# Mutating a minibinder against a bacterial HAD family hydrolase

The target is a bacterial HAD family hydrolase: MRLPYKAVLFDWAYTLVDLVHEDDRAAFVRLTEFLREKEIELPEFDVLFGAYQELFYGLINDSRQTHREACFETVLRHLFFQYGIRIKDRTSWREILTVYYEVIHGVRTVYPDAVETLKAMRDAGMRMGVISNTTNPEFIKDAERHRTGLDQYFEFSLYSSSTPYRKPHPSIFNAAIARLQMNACDILFVGDNLEMDVAGPQGVGISAAWLNRKGSNLTGGIVPDYQISSLSELLQVEPLKV

The starting minibinder: QDDSDIFEFVPDDEPHIVYVFRIENFIRLLQLQAKKAKENGKDPSEYEKNAAELKKKLIDTKKAFGMI

Computed backbone of the complex, before any changes:
């Protein structure tokens, strides 16, 4: 790779890992079964699940403007508070969240070009990290990253559920710069979303490679530093600059 | 049960900054619920009261953690 960077930061979903359809109703059924096994009294399922959806969609809609994450654990804790469901210890909360996400996550598929590219970059001495927008709690994302076998390539992963703001807000990128202890101009961000993964990092002086797997058009006046259709194109001497 | 008890327990393994963000997000949820109630012609006052209480708790929590 001939790119003039000392570090590469990656998006997670649809960049390194292909997500499967998530069935939140099925996950919520399993969650309520688990709580009933622990003899916790619950409202009628459709009442509780409907209230969950209203809260979660409300936060998702708000996140578009505020760049604050729609954290699932926060939604669930708030829902339980409103219905008088009291879970007071951390171990029980970790169990509840694990039960839910075992259904949500199912099986993750690592893109074949991700493994090839990450190996080559590590062999070339490239420092690497992850910045991911996620509603998931950090320990859940850490478990996912570990199960994929990709954690060996990254010095750190920053998740929006554990930071004040999500991509494209500058603070999450500035946190990554601080972790790397290098100038923003020495860093490349690679991701599939124009606003979050191109405009966002460019706003703090990080160069951006737009991973356009589907051949979509540029939108919003956003001009990436590089446009690629697969991660392996990063290994070429001069990837297609936009 | 005291509603403030939810936020008085700091998890042993959770960074202080993450706990603070959860309080901020609870306030945000209450504010959104108040807005929705107003739009539907319903009384927002309980949501607004709870948000104000959590705003005070947020300040106290930040002080306890040395953030302000």
């Amino acid at each position: 790779m001939r790119l003039p960077y000392k570090a590469v930061l990656f998006d997670w979903a649809y960049t390194l890992v292909d997500l499967v359809h998530e069935d939140d109703r099925a996950a919520f059924v399993r969650l309520t079964e688990f709580l009933r096994e622990k003899e916790i009294e619950l409202p009628e399922f459709d009442v509780l699940f409907g209230a969950y959806q209203e809260l979660f969609y409300g936060l998702i809609n708000d996140s578009r403007q505020t760049h604050r994450e729609a954290c699932f654990e926060t939604v669930l804790r708030h829902l339980f508070f409103q219905y008088g469901i009291r879970i007071k210890d951390r171990t029980s909360w970790r169990e509840i969240l694990t039960v839910y996400y075992e259904v949500i996550h199912g099986v993750r598929t690592v893109y074949p070009d991700a493994v090839e590219t990450l190996k080559a970059m590590r062999d070339a001495g490239m420092r690497m990290g992850v910045i991911s927008n996620t509603t998931n709690p950090e320990f859940i994302k850490d478990a996912e990253r570990h199960r994929t076998g990709l954690d060996q390539y990254f010095e750190f992963s920053l998740y929006s559920s554990s930071t004040p703001y999500r991509k494209p807000h500058p603070s999450i990128f500035n946190a990554a710069i601080a972790r790397l202890q290098m100038n923003a101009c020495d860093i490349l961000f690679v991701g599939d979303n124009l606003e979050m993964d191109v405009a966002g990092p460019q706003g703090v002086g990080i160069s951006a490679a737009w991973l356009n797997r589907k051949g979509s058009n540029l939108t919003g006046g956003i001009v990436p530093d590089y446009q690629i259709s697969s991660l392996s194109e990063l290994l070429q001497v001069e990837p297609l600059k936009v | 049960q005291d509603d403030s008890d939810i936020f008085e327990f700091v998890p042993d393994d959770e960074p202080h900054i993450v706990y603070v963000f959860r309080i901020e997000n609870f306030i945000r949820l209450l504010q959104l619920q108040a807005k929705k109630a107003k739009e539907n012609g319903k009384d927002p006052s309980e949501y607004e009261k709870n948000a104000a209480e959590l705003k005070k708790k947020l300040i106290d929590t930040k002080k306890a953690f040395g953030m302000i």

All structures and effects on binding here are computed, not measured, and reflect how a prediction judges the interface.

## N25→Q + L30→F

The double mutation N25→Q + L30→F ranks far higher than the start and becomes the current lead. Both sites lie in the binder's second helix. Q25 keeps asparagine's contact with target T74 and, being longer, also hydrogen-bonds to the backbone of target E69. F30 rests against target H78 as leucine did, but offers a broader face. Elsewhere, binder D3 gains a salt bridge to target R77. Either mutation, or both, could be responsible.

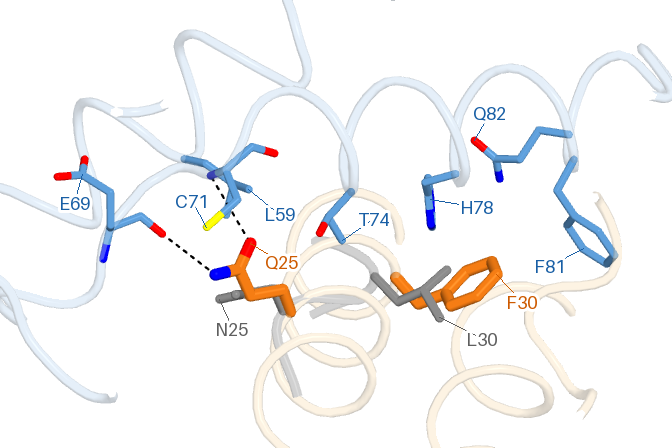
N25→Q + L30→F near target E69, T74 and H78, with old side chains gray, new ones orange and target residues blue. Here and below, any dashes link polar atoms that lie close in one sampled model; the text follows the consensus of the predictions, so the two can differ.

## V10→D + R22→N

With V10→D + R22→N, the design scores far below the current lead. Binder loop residue V10 only grazes target R90, and aspartate finds no lasting partner. In the second helix, R22 forms a salt bridge with target E73, whereas the short, neutral asparagine merely brushes target T74. The lost charge pair is a plausible cost, though the two mutations are not separated.

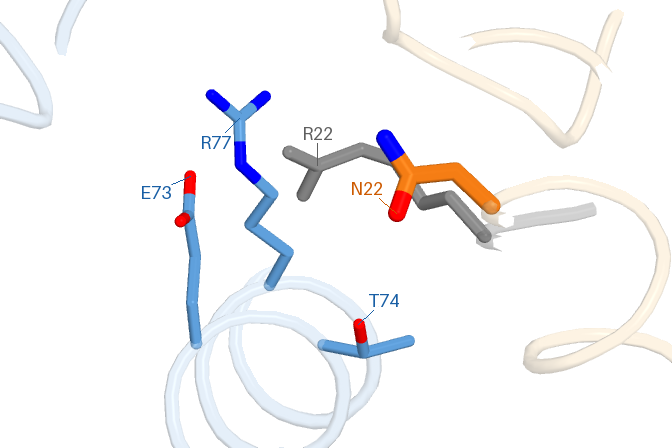
R22→N beside target E73, T74 and R77.

## F26→I

The predicted effect of F26→I is negative. From the second helix, the phenylalanine ring lies against target T74, R77 and H78. Isoleucine is also hydrophobic, but hardly reaches T74 and H78, which suggests that this site needs the ring's size and shape.

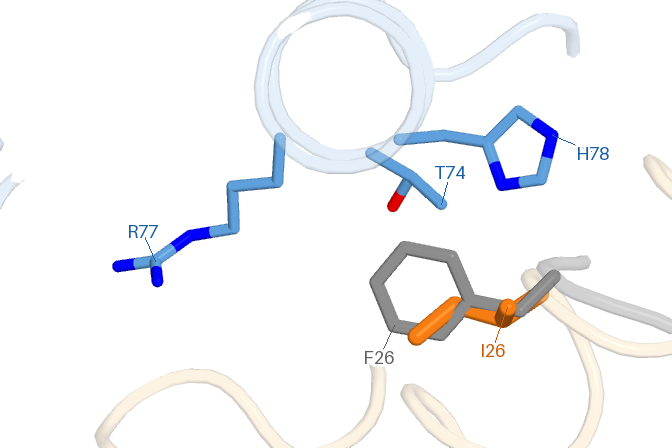
F26→I facing target T74, R77 and H78.

## D3→Q

D3→Q, in the first helix, ranks lower than the current lead. The aspartate forms salt bridges with target R77 and R90 and sits against target D89 and W93. Neutral glutamine has only a glancing contact with target F81, so it appears to give up these interactions without supplying a useful replacement.

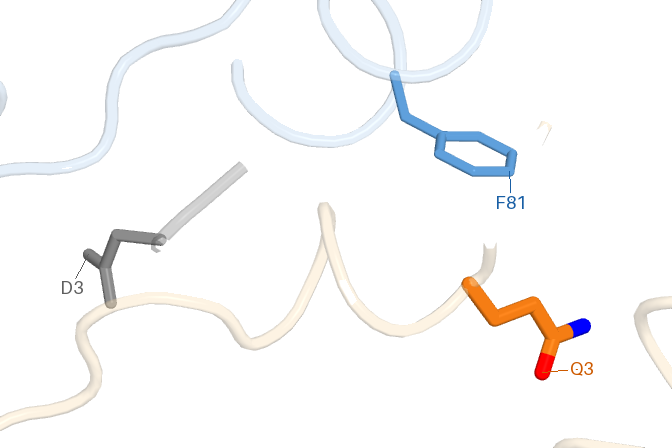
D3→Q near target F81, with the old binder overlaid on the new pose.

## D13→E + F21→V

The variant D13→E + F21→V is a poorer predicted binder. Binder loop position 13 makes no stable contact with either acid. In the second helix, valine still meets target T163 and P164, as phenylalanine does. These local contacts do not explain the drop, although binder D3 also loses its bonds to target R77.

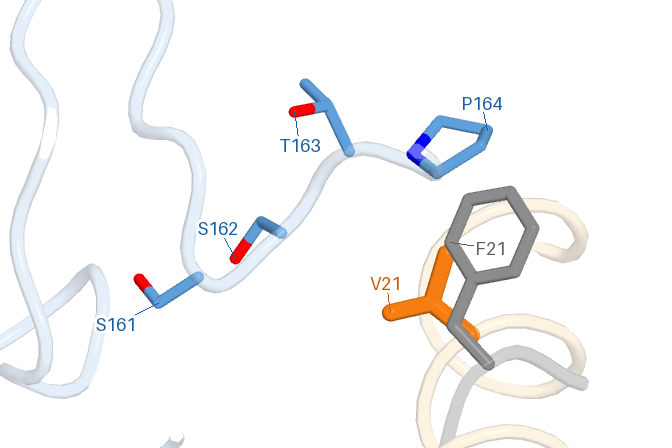
F21→V beside the target segment from S161 to P164.

## R22→M

R22→M is expected to give a weaker binder. Methionine is long enough to lie against target E73 and T74, but has no charge to pair with the glutamate. Arginine's salt bridge therefore seems worth keeping, despite the nearby positive charges of target R77 and R90. Binder D2 and D3 also lose salt bridges, which may contribute.

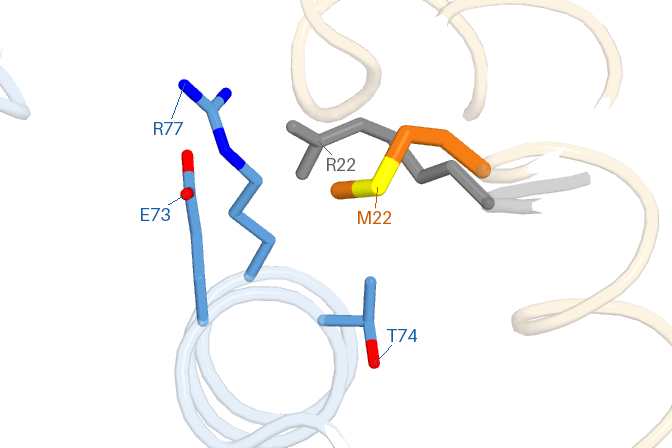
R22→M with target E73, T74 and R77.

## F30→A

F30→A ranks far lower than the current lead. The ring presses against target H78, while alanine's methyl group makes no steady contact, and salt bridges from binder D2 and D3 disappear too. As a single mutation, this is direct evidence that the prediction depends on the side chain at position 30, probably through its bulk.

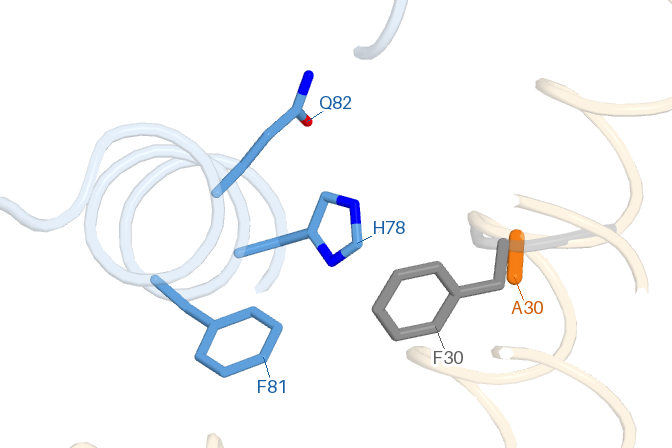
F30→A opposite target H78, F81 and Q82.

## E14→Q + R22→Y

Together, E14→Q + R22→Y score below the current lead. Binder loop position 14 loses a faint contact with target R90. Tyrosine at 22 hydrogen-bonds to target E73 and lies against both it and T74. A neutral hydrogen bond may be an inadequate substitute for the salt bridge, in keeping with the asparagine and methionine variants.

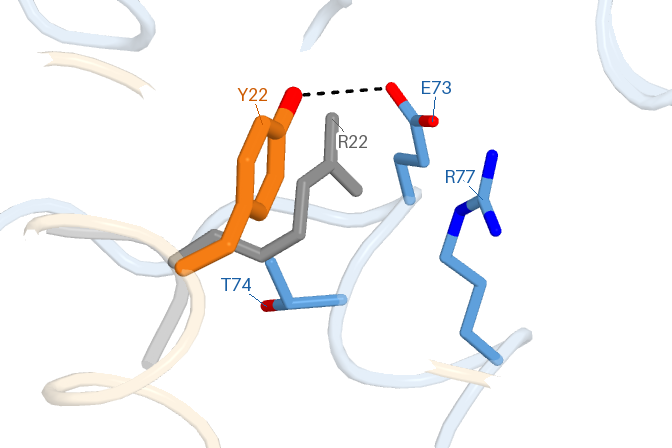
R22→Y among target E73, T74 and R77.

## D3→V

The predicted effect of D3→V is positive, and this variant becomes the current lead. Like glutamine, valine gives up the salt bridges to target R77 and R90, but its nonpolar side chain settles against target F81. Nearby contacts rearrange: binder Q1 also meets F81, binder I6 reaches target H78, and binder E8 gains a backbone hydrogen bond to target R77. These replacements may explain why valine and glutamine fare differently.

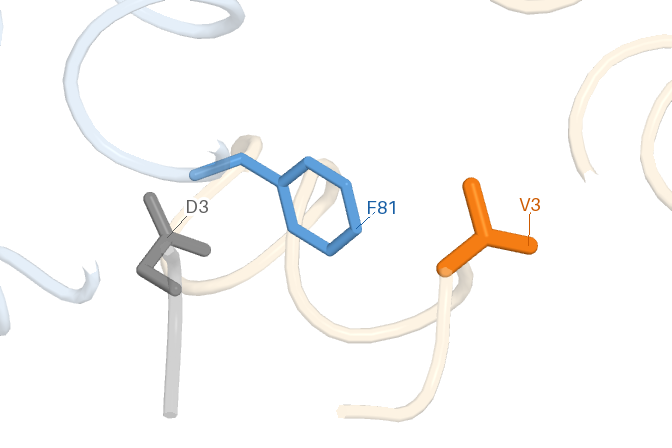
D3→V near target F81, with the old binder superimposed on the new pose.

## F30→V + L32→F

F30→V + L32→F yields a much poorer predicted binder. In the current lead, F30 touches target H78 and F81, and valine holds neither. Further along the second helix, phenylalanine at 32 keeps leucine's contacts with target L59 and D62 and adds L55 and G58. Given the alanine result, losing the ring at 30 probably outweighs that extra packing.

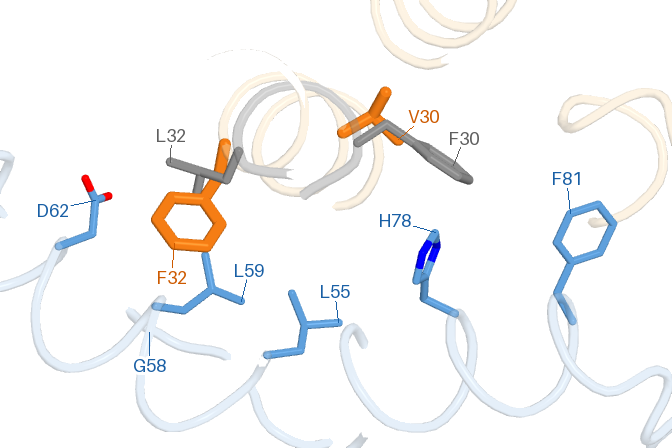
F30→V + L32→F with target L55, L59, D62, H78 and F81.

## D2→K

Reversing a charge near the binder's N terminus with D2→K lowers the ranking. Both side chains only skim target F81, so the site itself offers no explanation. The cost may be indirect, since binder I6 leaves target H78 and binder E8 loses its bonds to target R77 and R86.

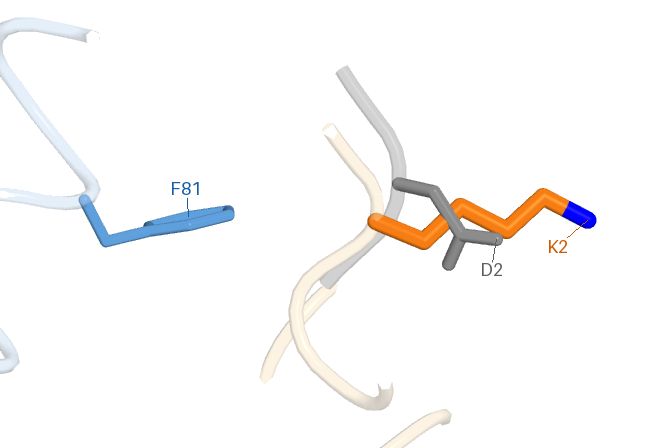
D2→K next to target F81.

## L29→E + F30→Y

The pair L29→E + F30→Y scores far below the current lead. Binder L29, in the second helix, lies against target L59 and H78. Both new side chains hydrogen-bond to H78, but the pose shifts and position 30 loses target F81. The glutamate sits among target L55, L59 and V75, where burying a charge likely costs more than the hydrogen bonds return. Tyrosine's share is unknown.

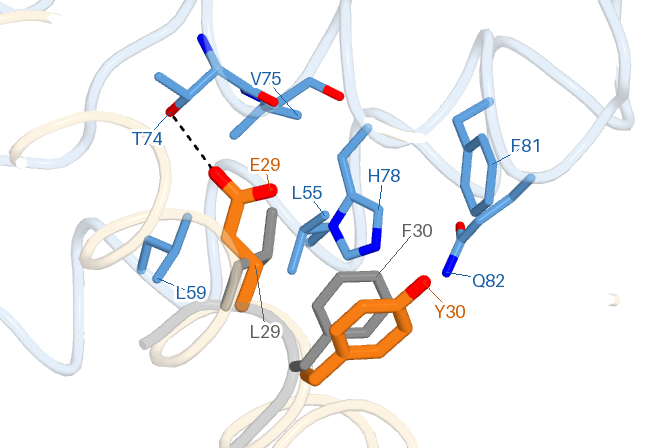
L29→E + F30→Y amid target L55, L59, V75, H78 and F81.

## Q33→H

Q33→H is expected to make a much weaker binder. From the second helix, glutamine hydrogen-bonds to both target H78 and Q82. Histidine retains the H78 bond and the packing against target L55 but misses Q82, and binder L32 loses contact with target D62. The flexible amide seems able to bridge two partners where the rigid ring cannot.

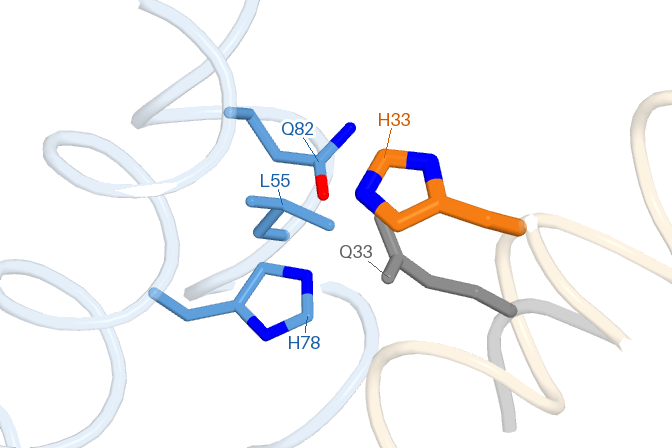
Q33→H beside target L55, H78 and Q82.

## E8→Y + Q25→H

For E8→Y + Q25→H, the predicted effect is strongly negative. Binder loop residue E8 has a salt bridge to target R86 and a backbone hydrogen bond to target R77, whereas tyrosine only brushes target R86 and K88. Histidine at 25 contacts target C71 and T74, as glutamine does. The visible losses point toward position 8, without clearing the histidine.

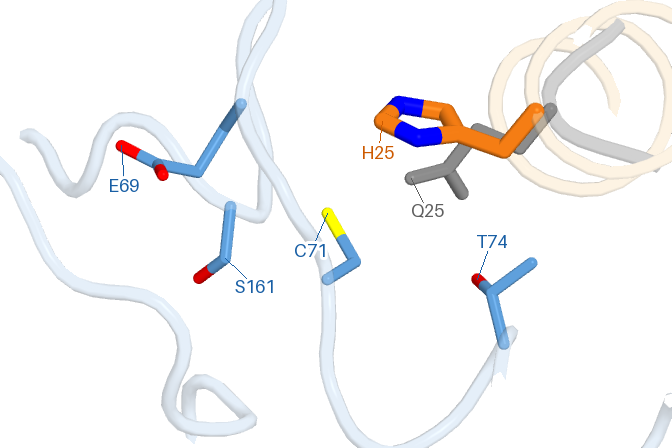
Q25→H near target E69, C71 and T74.

## F9→Y + Q33→H

F9→Y + Q33→H ranks far lower than the current lead. Binder F9, in the loop, lies along target I87, K88 and D89. With an added hydroxyl, it leaves that stretch and just grazes target R90. Histidine at 33 keeps only its contact with target L55. Because Q33→H alone causes a large drop, the tyrosine's own effect is uncertain.

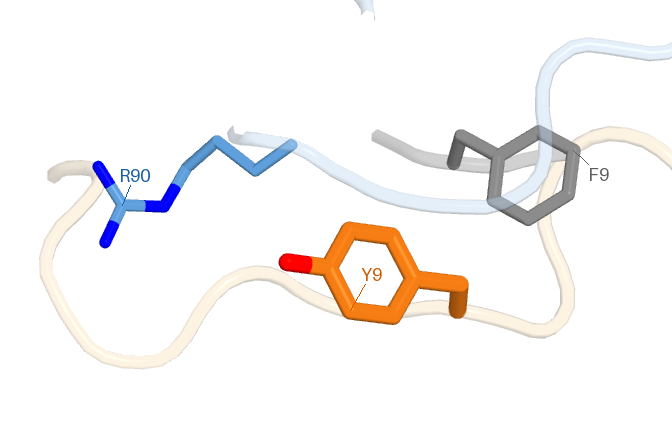
F9→Y near target R90, with the old binder laid over the new pose.

## I6→L + F21→N

I6→L + F21→N scores above the current lead and replaces it. In the first helix, leucine keeps isoleucine's contact with target F81, drops the one with H78 and gains a backbone hydrogen bond to target R77. Asparagine at 21 trades the ring's packing along target S161 to P164 for a hydrogen bond to the T163 backbone, while binder I17 and V18 meet that same loop. A small polar residue may suit the loop's available backbone, but neither mutation is tested alone.

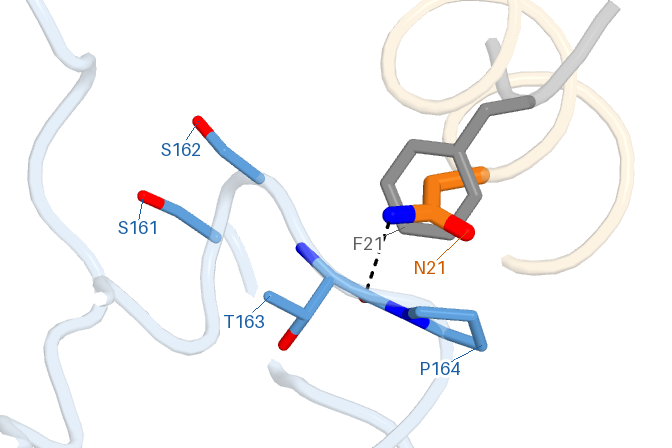
F21→N alongside target S161, S162, T163 and P164.

## D12→E

D12→E leaves the ranking essentially unchanged and is not carried forward. Neither acid makes a lasting target contact from this binder loop position, so a longer side chain with the same charge presumably has little to alter.

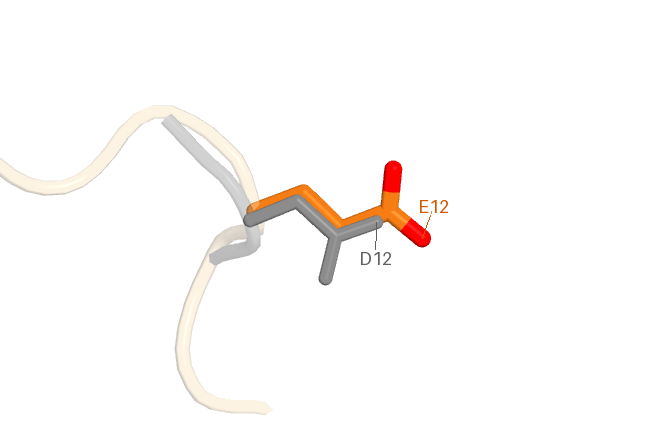
D12→E, with no target residue close enough to be drawn.

## The final design

The best design overall carries D3→V + I6→L + F21→N + N25→Q + L30→F. It ranks far higher than the start, and its interface is predicted with confidence.

Its sequence: QDVSDLFEFVPDDEPHIVYVNRIEQFIRLFQLQAKKAKENGKDPSEYEKNAAELKKKLIDTKKAFGMI

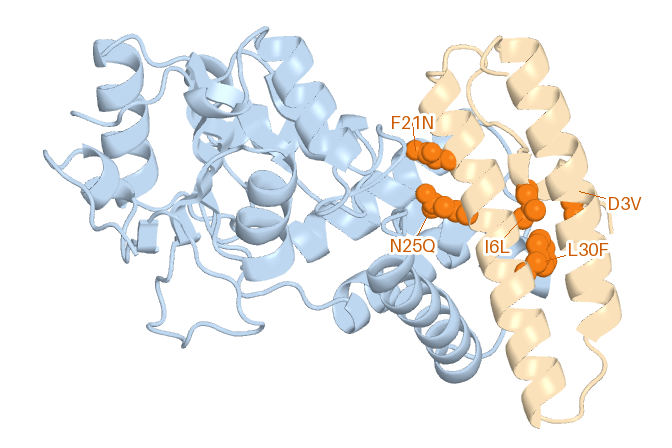
The final complex, with the target pale blue, the binder pale orange and side chains that differ from the start as orange spheres.

## What this target wants from a binder

The predictions favor an interface carried by the binder's second helix, with phenylalanines at 26 and 30 around target H78 and a nonpolar L29 against target L55, L59 and V75. Polar binder residues flank this patch: R22 pairs with target E73, and Q33 bridges target H78 and Q82. Binder N21 and Q25 bond to target loop backbone, though each arrived with a second mutation. Binder R28, never varied, pairs with target D62.

Toward the binder's N terminus, the favored design has nonpolar residues at 3 and 6, with L6 against target F81. In the following loop, binder E8 pairs with target R86, and binder F9 lies along target I87 to D89.

The predictions argue against shrinking the rings at binder positions 26 and 30, neutralizing 22, or placing histidine at 33 or lysine at 2. Paired mutations also caution against burying a charge at 29 or removing the acid at 8.